Reading a paratope against a PRC-barrel protein, one trial at a time

One asparagine, in a loop of the target, is the residue to watch: the modelled antibody reaches it from both chains at once, and a glycine follows it directly. The target is a PRC-barrel domain-containing protein from Haloarculaceae, and the binder is an antibody Fv. Everything here about structure and binding is computed; nothing has been measured.

Target sequence: MSQVLANELADKRVLTTDGQEIGTLYSITADLDSGALDTLIVETDRHEVYGIESNANGRVSLPADTLEAISEHVVITPPE
Starting design, heavy-chain then light-chain: VH: QVQLVESGGGVVQPGGSLRLSCAASGFTFSDYFMHWVRQVPGKGLEWVAIIHAKGDGKYYADSVQGRFTISRDNSKKTLFLRMNSLRAEDTAVYYCAKDIHPGGYMDYWGQGTLVTVSS VL: DIQMTQSPSTLSASVGDRVTITCRASQGILIALAWYQQKPGKAPKLLIYKASTLQSGVPSRFSGSGSGTEFTLTITSLQPEDFATYYCQQTWAKPTFGQGTKVEIK

Modelled complex:
Amino acid sequence: MSQVLANELADKRVLTTDGQEIGTLYSITADLDSGALDTLIVETDRHEVYGIESNANGRVSLPADTLEAISEHVVITPPE
Amino acid sequence: QVQLVESGGGVVQPGGSLRLSCAASGFTFSDYFMHWVRQVPGKGLEWVAIIHAKGDGKYYADSVQGRFTISRDNSKKTLFLRMNSLRAEDTAVYYCAKDIHPGGYMDYWGQGTLVTVSS
Amino acid sequence: DIQMTQSPSTLSASVGDRVTITCRASQGILIALAWYQQKPGKAPKLLIYKASTLQSGVPSRFSGSGSGTEFTLTITSLQPEDFATYYCQQTWAKPTFGQGTKVEIK
């Protein structure tokens, strides 16, 4: 039940704070009870992002605590 | 202008091996994930394998895991499928397909090459 | 593996008809779904990706909708060239295809 934001934020570019392009945002999920963000799902051509492997189709599921900012771009930092 | 041309199909006995090739042109081959998909004549489509753009991720359908190996040579713009321990149920037309981007959607397909596994 | 089930298996329609094909996933796949058209003797052609995004060069009479587990391909005015078999395909996990829907023109 944590998939509530599909398509509304889709296709935004995903960048690191030092400007490396990771890919595009596929979806963000949230905990419906608390409203806290849970997971960023990112389409990437990288084998891994922050040590987390992409799947067969090039999607990586990042903890929401990697999220730094959302504007025209999604900015991420390494997870804790 | 995107072209994908499969080759290497043929008739082989059960337990045999084949190596399929797919020559790519008209796009930057090294930027895209690539797929193999097969189709038994008169039947539906079955995804076989995917390889990531740099060749550092390889994934297979359960039906071929451990018997087939996907690989690529980005300098030669060529995709490969090495098929070992072939079975009658591997008889199919084998297509190579270009991923549209990472995402698993196949926007361009080759003409296919027929593999027949029979005694 | 995620199973994809299409209905109907075969569909007869006339030129100009509105045609609807459904595809059901065995688990939630968000919008990770494509539709392909295949004519006899030819490779499949991508029509729609991300459930509803029309591929370049595909006529606007084709549309896709749905999310989660249930998806629909619609042809709003069937043309003679639309006689073909249509496949859905999920890409949430290792790709899998539906069994296909053959559209026959009456």

Numbering is sequential along each chain. The asparagine is target N57. In the starting model, heavy-chain F33 packs on it, heavy-chain G103 pairs with it backbone to backbone, and light-chain T91, A93 and P95 reach it too. Around it lie target loop residues T44 to H47 and S54 to G58, and strand residues including D11, Y26, E43 and R59. Each trial edits the baseline, meaning the best design so far, and a variant predicted to be better becomes the next baseline.

Trial 1 makes two heavy-chain edits, F to M at position 33 and I to A at position 50. In the baseline, F33 packs on target D45, N57 and G58, and I50 packs on A56. With the baseline as reference, the pair is predicted to lower affinity for the target by a large margin. The model settles on no reliable placement, so there are no new contacts to read. A likely reason is lost hydrophobic bulk, since M has no ring and A is much smaller than I.

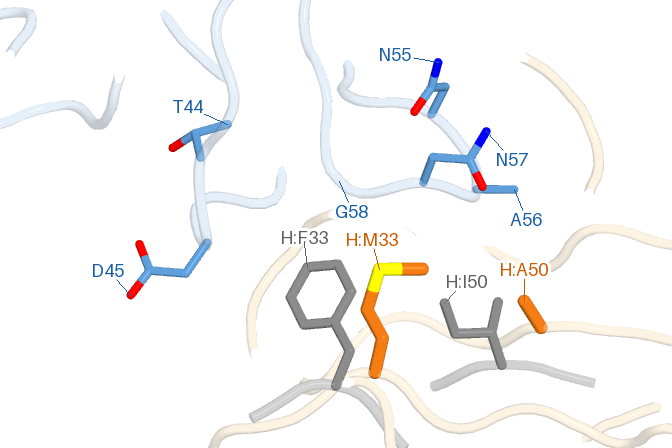
Heavy-chain F to M at position 33 and I to A at position 50, near target D45, A56, N57 and G58, with old side chains gray, new ones orange and target residues blue. Here and below, any dashes link polar atoms that lie close in one sampled model; a bond that most other predictions lack is treated as absent in the text.

Trial 2 makes one light-chain edit, L to F at position 30. L30 only grazes target Q3, Y26, S27 and I41. Checked in silico, the edit looks like a wash. F30 now packs on V4, N7, Y26 and S27, while light-chain W92 loses its backbone hydrogen bond to N55. The gain and the loss may offset each other.

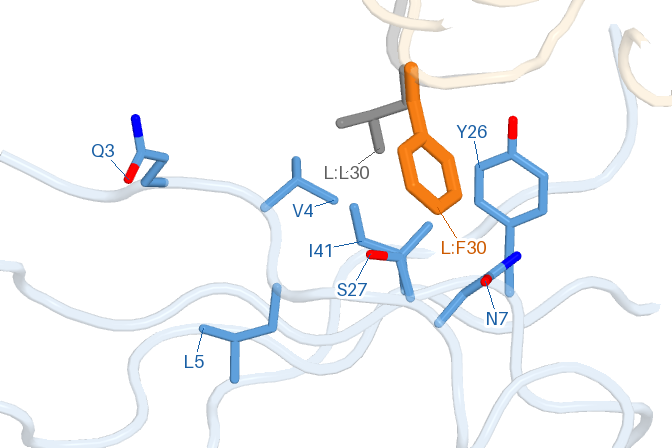
Light-chain L to F at position 30, beside target V4, N7, Y26 and S27.

Trial 3 returns to the unchanged baseline with two heavy-chain edits, D to R at position 56 and G to Q at position 57. D56 packs on target H47 and gives it a backbone hydrogen bond; G57 just brushes H47. Against the target, the double variant is predicted to perform far worse than the baseline. Again the model offers no trustworthy pose. Swapping a small acid for a long, positively charged side chain may be part of the reason, but the two edits are not separated here.

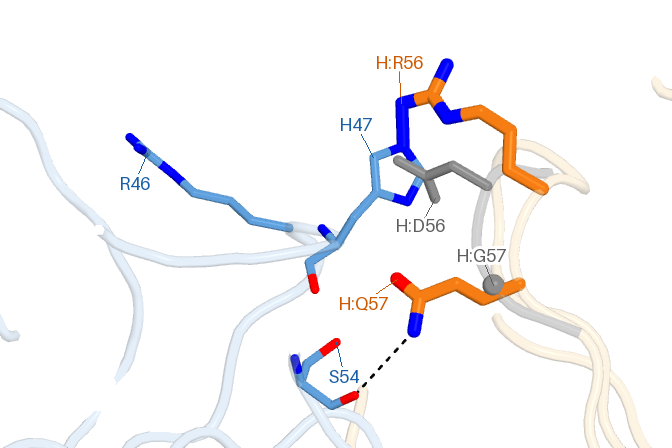
Heavy-chain D to R at position 56 and G to Q at position 57, near target R46, H47 and S54.

Trial 4 combines heavy-chain P to V at position 102 with light-chain L to F at position 30, the edit from trial 2. P102 packs on target T44 and D45, and L30 has only its light touches. With the baseline as reference, the pair is predicted to raise affinity for the target. V102 packs on E43 as well as T44 and D45, and F30 packs on Y26 and S27, though W92 loses its packing on I41 and its bond to N55. Since L to F looked neutral alone, the V is the likelier contributor. Both edits carry forward.

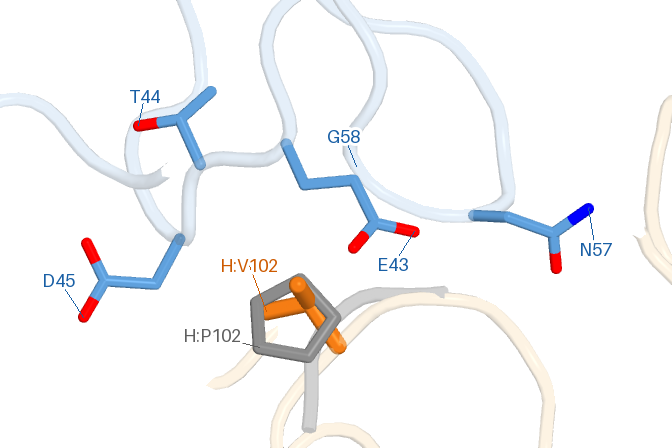
Heavy-chain P to V at position 102, facing target E43, T44 and D45.

Trial 5 tests heavy-chain position 56 alone, D to Y. D56 still packs on target H47 and hydrogen-bonds to it through its backbone. Checked in silico, the edit looks like a severe binder downgrade. No dependable pose comes out, so the contacts cannot say why. Y is larger than D and lacks its charge, and either difference could matter.

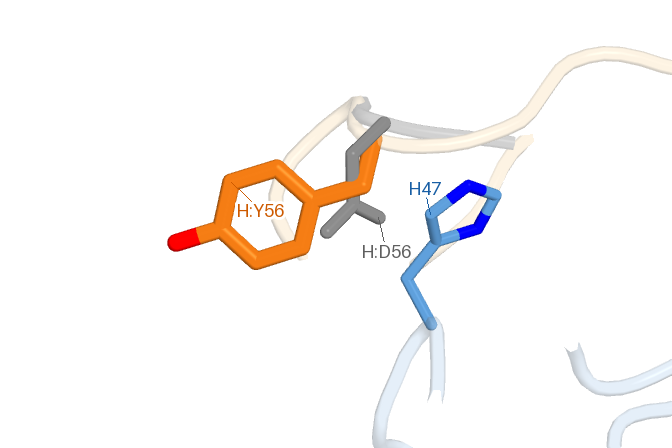
Heavy-chain D to Y at position 56, laid onto the earlier design's pose beside target H47.

Trial 6 edits heavy-chain G to R at position 103. G103 pairs backbone to backbone with target N57 and makes a backbone hydrogen bond to R59. Against the target, the R variant is predicted to perform worse than the baseline. Yet R103 gains plenty: a salt bridge with D45, side-chain hydrogen bonds to the backbone of T44 and G58, and packing on N57, with the R59 bond kept. The cost appears nearby, where F33 loses D45 and V102 loses E43 and D45. Perhaps the bulky side chain crowds its neighbours.

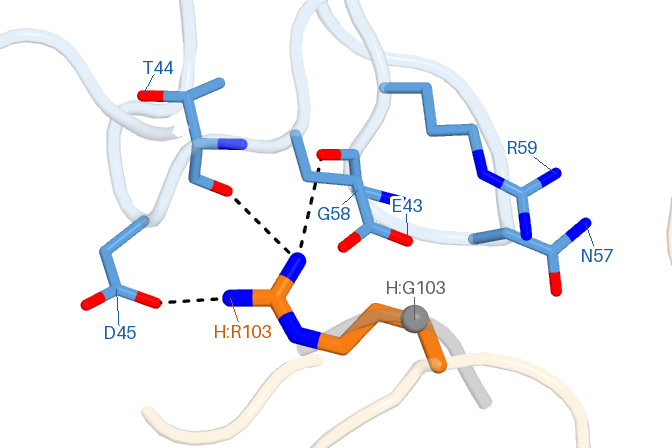
Heavy-chain G to R at position 103, among target T44, D45, N57, G58 and R59.

Trial 7 pairs heavy-chain H to S at position 52 with light-chain I to F at position 31. The H52 side chain hydrogen-bonds to the backbone of target N55 and A56, while I31 skims Y26. With the baseline as reference, the pair is predicted to lower affinity for the target greatly. The variant has no pose worth interpreting. S is much smaller than H and may not span the same distance, though the share of each edit is unknown.

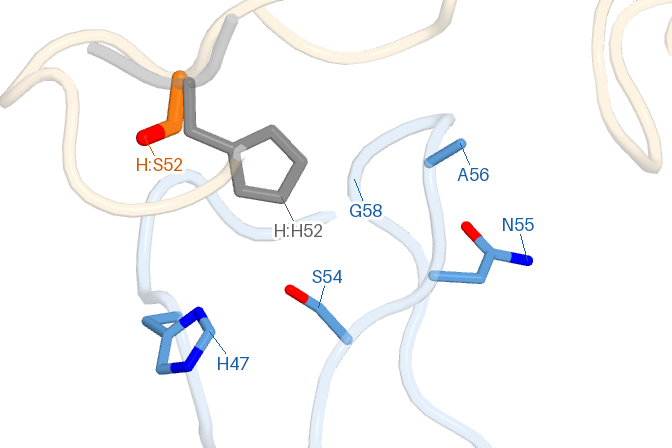
Heavy-chain H to S at position 52, near target S54, N55 and A56.

Trial 8 makes two neighbouring heavy-chain edits, G to S at position 103 and G to V at position 104. G103 has its backbone bonds to target N57 and R59; G104 merely brushes N57. Checked in silico, the pair looks like a binder downgrade. V104 packs on N57, and light-chain W92 gains a backbone hydrogen bond to R59, but S103 loses both of G103's bonds and F33 no longer packs on D45 or N57. The added side chains may not fit as closely as two glycines.

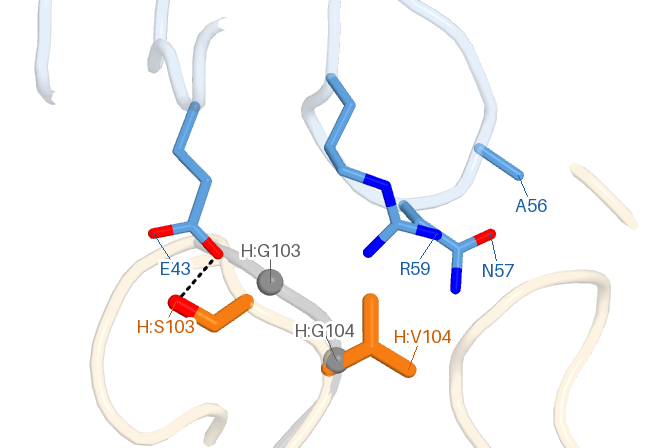
Heavy-chain G to S at position 103 and G to V at position 104, near target E43, N57 and R59.

Trial 9 edits light-chain W to E at position 92. In the current baseline W92 packs on target Y26. Against the target, the E variant is predicted to perform better than the baseline. E92 makes only glancing contact with Q3, Y26, N55, N57 and R59, while light-chain K50, already bridged to D11, adds a salt bridge with E43. One possible reason is a favourable charge near R59, though the contacts show no direct bond. E92 carries forward.

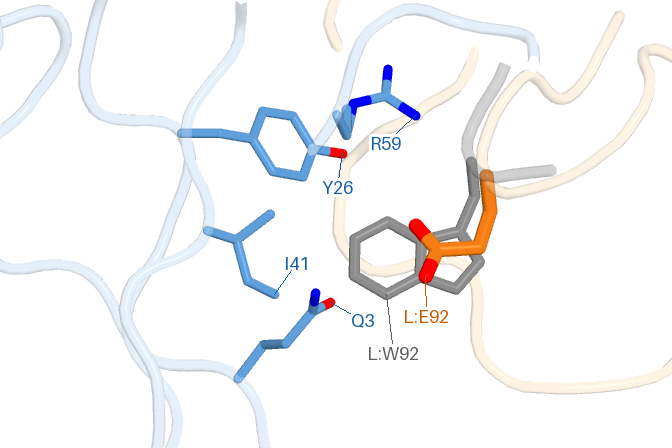
Light-chain W to E at position 92, near target Q3, Y26 and R59.

Trial 10 makes two heavy-chain edits, F to T at position 33 and Y to R at position 59. F33 packs on target D45, N57 and G58; Y59 packs on N55 and A56, and its side chain hydrogen-bonds to the backbone of S54. With the baseline as reference, the pair is predicted to lower affinity for the target drastically. No pose is reliable enough to show replacement contacts. Both edits remove an aromatic ring, a plausible shared cause.

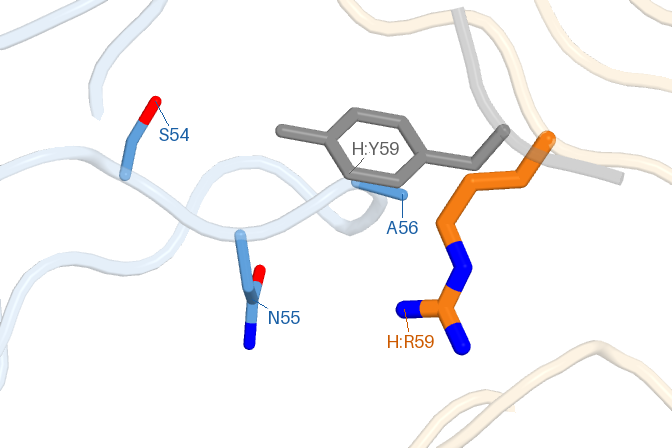
Heavy-chain Y to R at position 59, near target S54, N55 and A56.

Trial 11 makes two light-chain edits, A to D at position 93 and P to N at position 95. A93 gives target N57 a backbone hydrogen bond, and P95 grazes the same residue. Checked in silico, the pair looks like a binder upgrade. N95 hydrogen-bonds to N57, T91 trades its side-chain bond to N57 for one to R59, I50 adds packing on N57, and I31 packs on Y26. D93 has no lasting contact. A polar side chain facing polar N57 is a sensible reading, but the edits were not tested apart. Both carry forward.

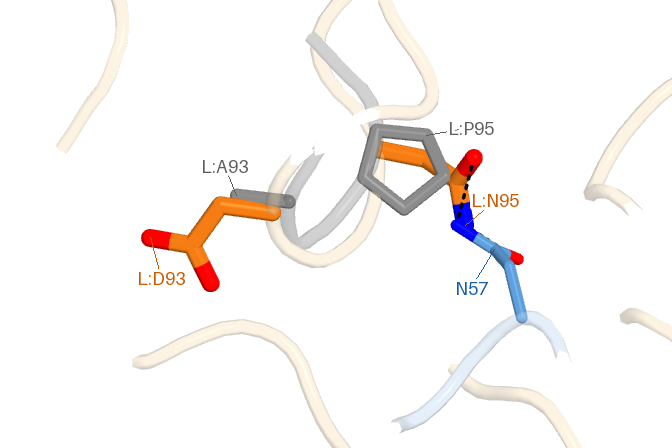
Light-chain A to D at position 93 and P to N at position 95, beside target N57.

Trial 12 makes two light-chain edits, I to F at position 29 and K to R at position 50. I29 grazes target Y26, and K50 holds salt bridges with D11 and E43. Against the target, the pair is predicted to perform on par with the baseline. R50 keeps both salt bridges, F29 has no stable contact, and heavy-chain Y105 gains a hydrogen bond to R59. The preserved positive charge probably explains the tie at position 50.

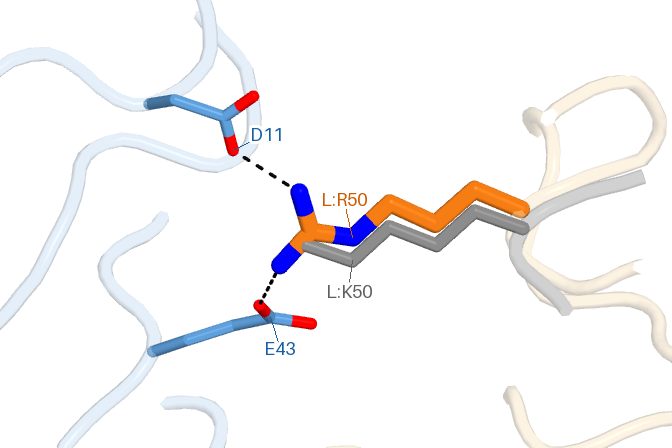
Light-chain K to R at position 50, between target D11 and E43.

Trial 13 pairs heavy-chain H to Y at position 52 with light-chain F to W at position 30. H52 hydrogen-bonds to the backbone of target N55 and A56; F30 packs on Y26 and S27. With the baseline as reference, the pair is predicted to keep affinity for the target at baseline. Y52 packs on D45, R46, H47 and S54 and bonds to the backbone of N55 and G58, while W30 adds Q3 and L5. D56 and I31 lose packing in exchange. Both new side chains are still aromatic, which may be why little changes.

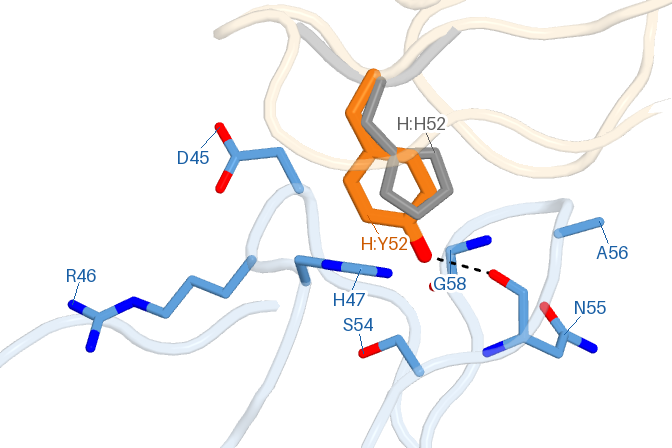
Heavy-chain H to Y at position 52, among target D45, H47, S54, N55 and G58.

Trial 14 makes two light-chain edits, F to D at position 30 and T to D at position 91. F30 packs on target Y26 and S27; T91 makes backbone hydrogen bonds to N57 and R59 and a side-chain bond to R59. Checked in silico, the pair looks like a binder downgrade. D91 keeps the backbone bonds and gains a salt bridge with R59, but D30 barely meets Y26 and S27, and I31 loses Y26. Lost aromatic packing at position 30 is the likelier cost.

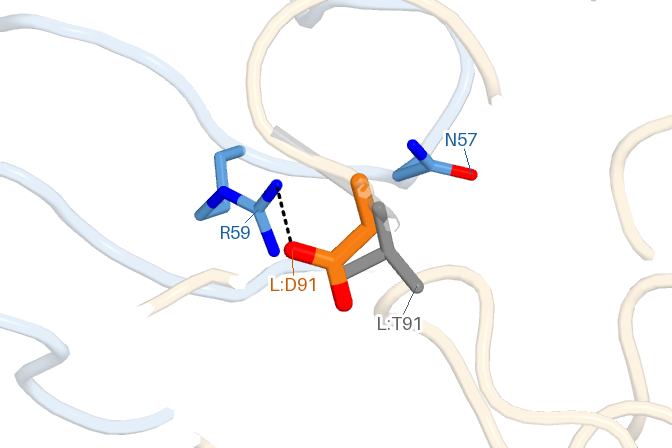
Light-chain T to D at position 91, near target N57 and R59.

Trial 15 pairs heavy-chain V to L at position 102 with light-chain N to Y at position 95. V102 packs on target E43, T44 and D45, and N95 hydrogen-bonds to N57. Against the target, the pair is predicted to perform far worse than the baseline. On paper much survives: L102 keeps all three contacts, Y95 bonds to and packs on N57, and E92 gains a salt bridge with R59. Light-chain K94 loses its backbone bond to N57, I50 its packing there, and I31 its packing on Y26. These losses hardly account for so large a drop; the added bulk is only a suspect.

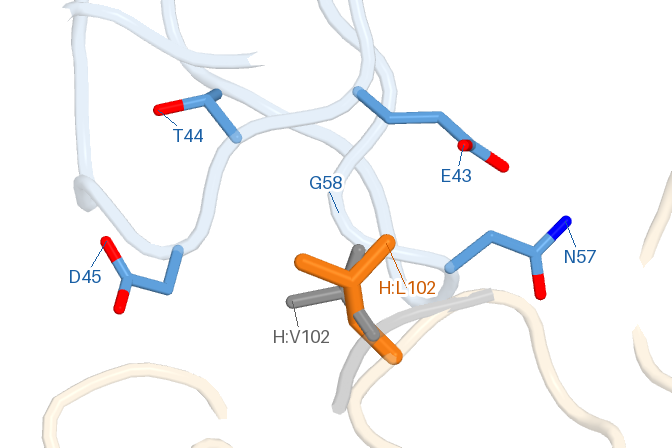
Heavy-chain V to L at position 102, facing target E43, T44 and D45.

Trial 16 makes two light-chain edits, I to D at position 31 and D to G at position 93. I31 packs on target Y26, and D93 touches nothing consistently. With the baseline as reference, the pair is predicted to lower affinity for the target. G93 makes a backbone hydrogen bond to N57, but D31 finds no lasting contact, F30 lets go of Y26 and S27, and I50 loses N57. Putting a charge where a hydrophobic side chain met an aromatic ring probably hurts.

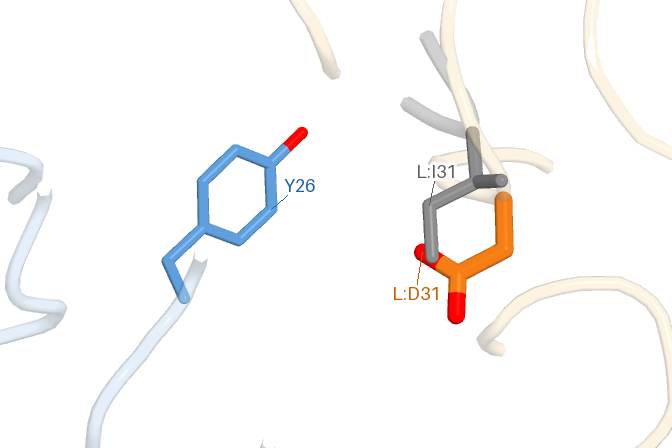
Light-chain I to D at position 31, beside target Y26.

Trial 17 pairs heavy-chain I to V at position 50 with light-chain T to S at position 91. I50 packs on target A56 and N57; T91 has its backbone bonds to N57 and R59 and its side-chain bond to R59. Checked in silico, the pair looks like a wash. V50 keeps A56 but not N57, S91 keeps every T91 bond, and Y105 gains a hydrogen bond to R59. Both swaps are conservative: V is still hydrophobic, and S still has a hydroxyl.

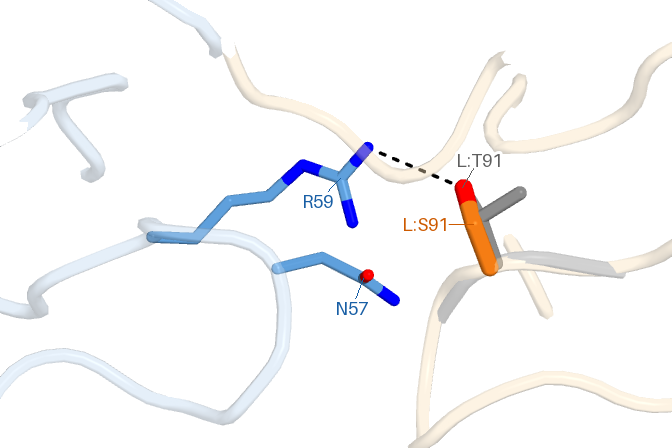
Light-chain T to S at position 91, near target N57 and R59.

The overall best is therefore the baseline set in trial 11, with V102 on the heavy-chain and F30, E92, D93 and N95 on the light-chain. It is predicted to bind far better than the starting design.

Final design, heavy-chain then light-chain: VH: QVQLVESGGGVVQPGGSLRLSCAASGFTFSDYFMHWVRQVPGKGLEWVAIIHAKGDGKYYADSVQGRFTISRDNSKKTLFLRMNSLRAEDTAVYYCAKDIHVGGYMDYWGQGTLVTVSS VL: DIQMTQSPSTLSASVGDRVTITCRASQGIFIALAWYQQKPGKAPKLLIYKASTLQSGVPSRFSGSGSGTEFTLTITSLQPEDFATYYCQQTEDKNTFGQGTKVEIK

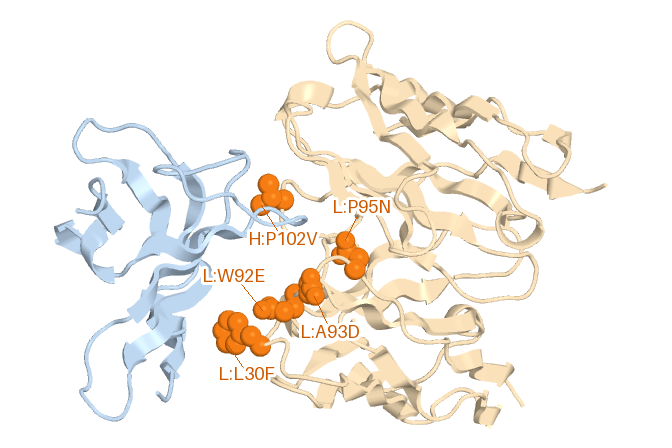
The whole final complex, with the target pale blue, the binder pale orange and the side chains that differ from the start shown as orange spheres.

What does this target want from a binder? On the heavy-chain, the predictions favor aromatic side chains at 33 and 59, though every edit there came with a partner. Position 50 favors a hydrophobic side chain of fair size: V passes, while A appeared only in a failing pair. Position 52 accepts H or Y, and S is doubtful. Position 56 favors D beside target H47, the clearest warning here, because Y fails there even alone. Position 103 favors G, since R is predicted to be worse despite its new bonds. Position 102 seems to suit V; L is suspect but untested alone.

On the light-chain, position 30 favors an aromatic side chain and 31 a hydrophobic one near target Y26, with D best avoided at both, if cautiously. Position 50 wants a positive charge, K or R, for target D11 and E43. Position 91 works with T or S. Position 92 favors E over W, the best-isolated gain. N at 95 suits target N57, with D93 alongside it and their shares unresolved; Y at 95 is a risk. The broader lesson is that new contacts alone do not predict a better design: they must come without disturbing the neighbours that already hold N57 and its loop.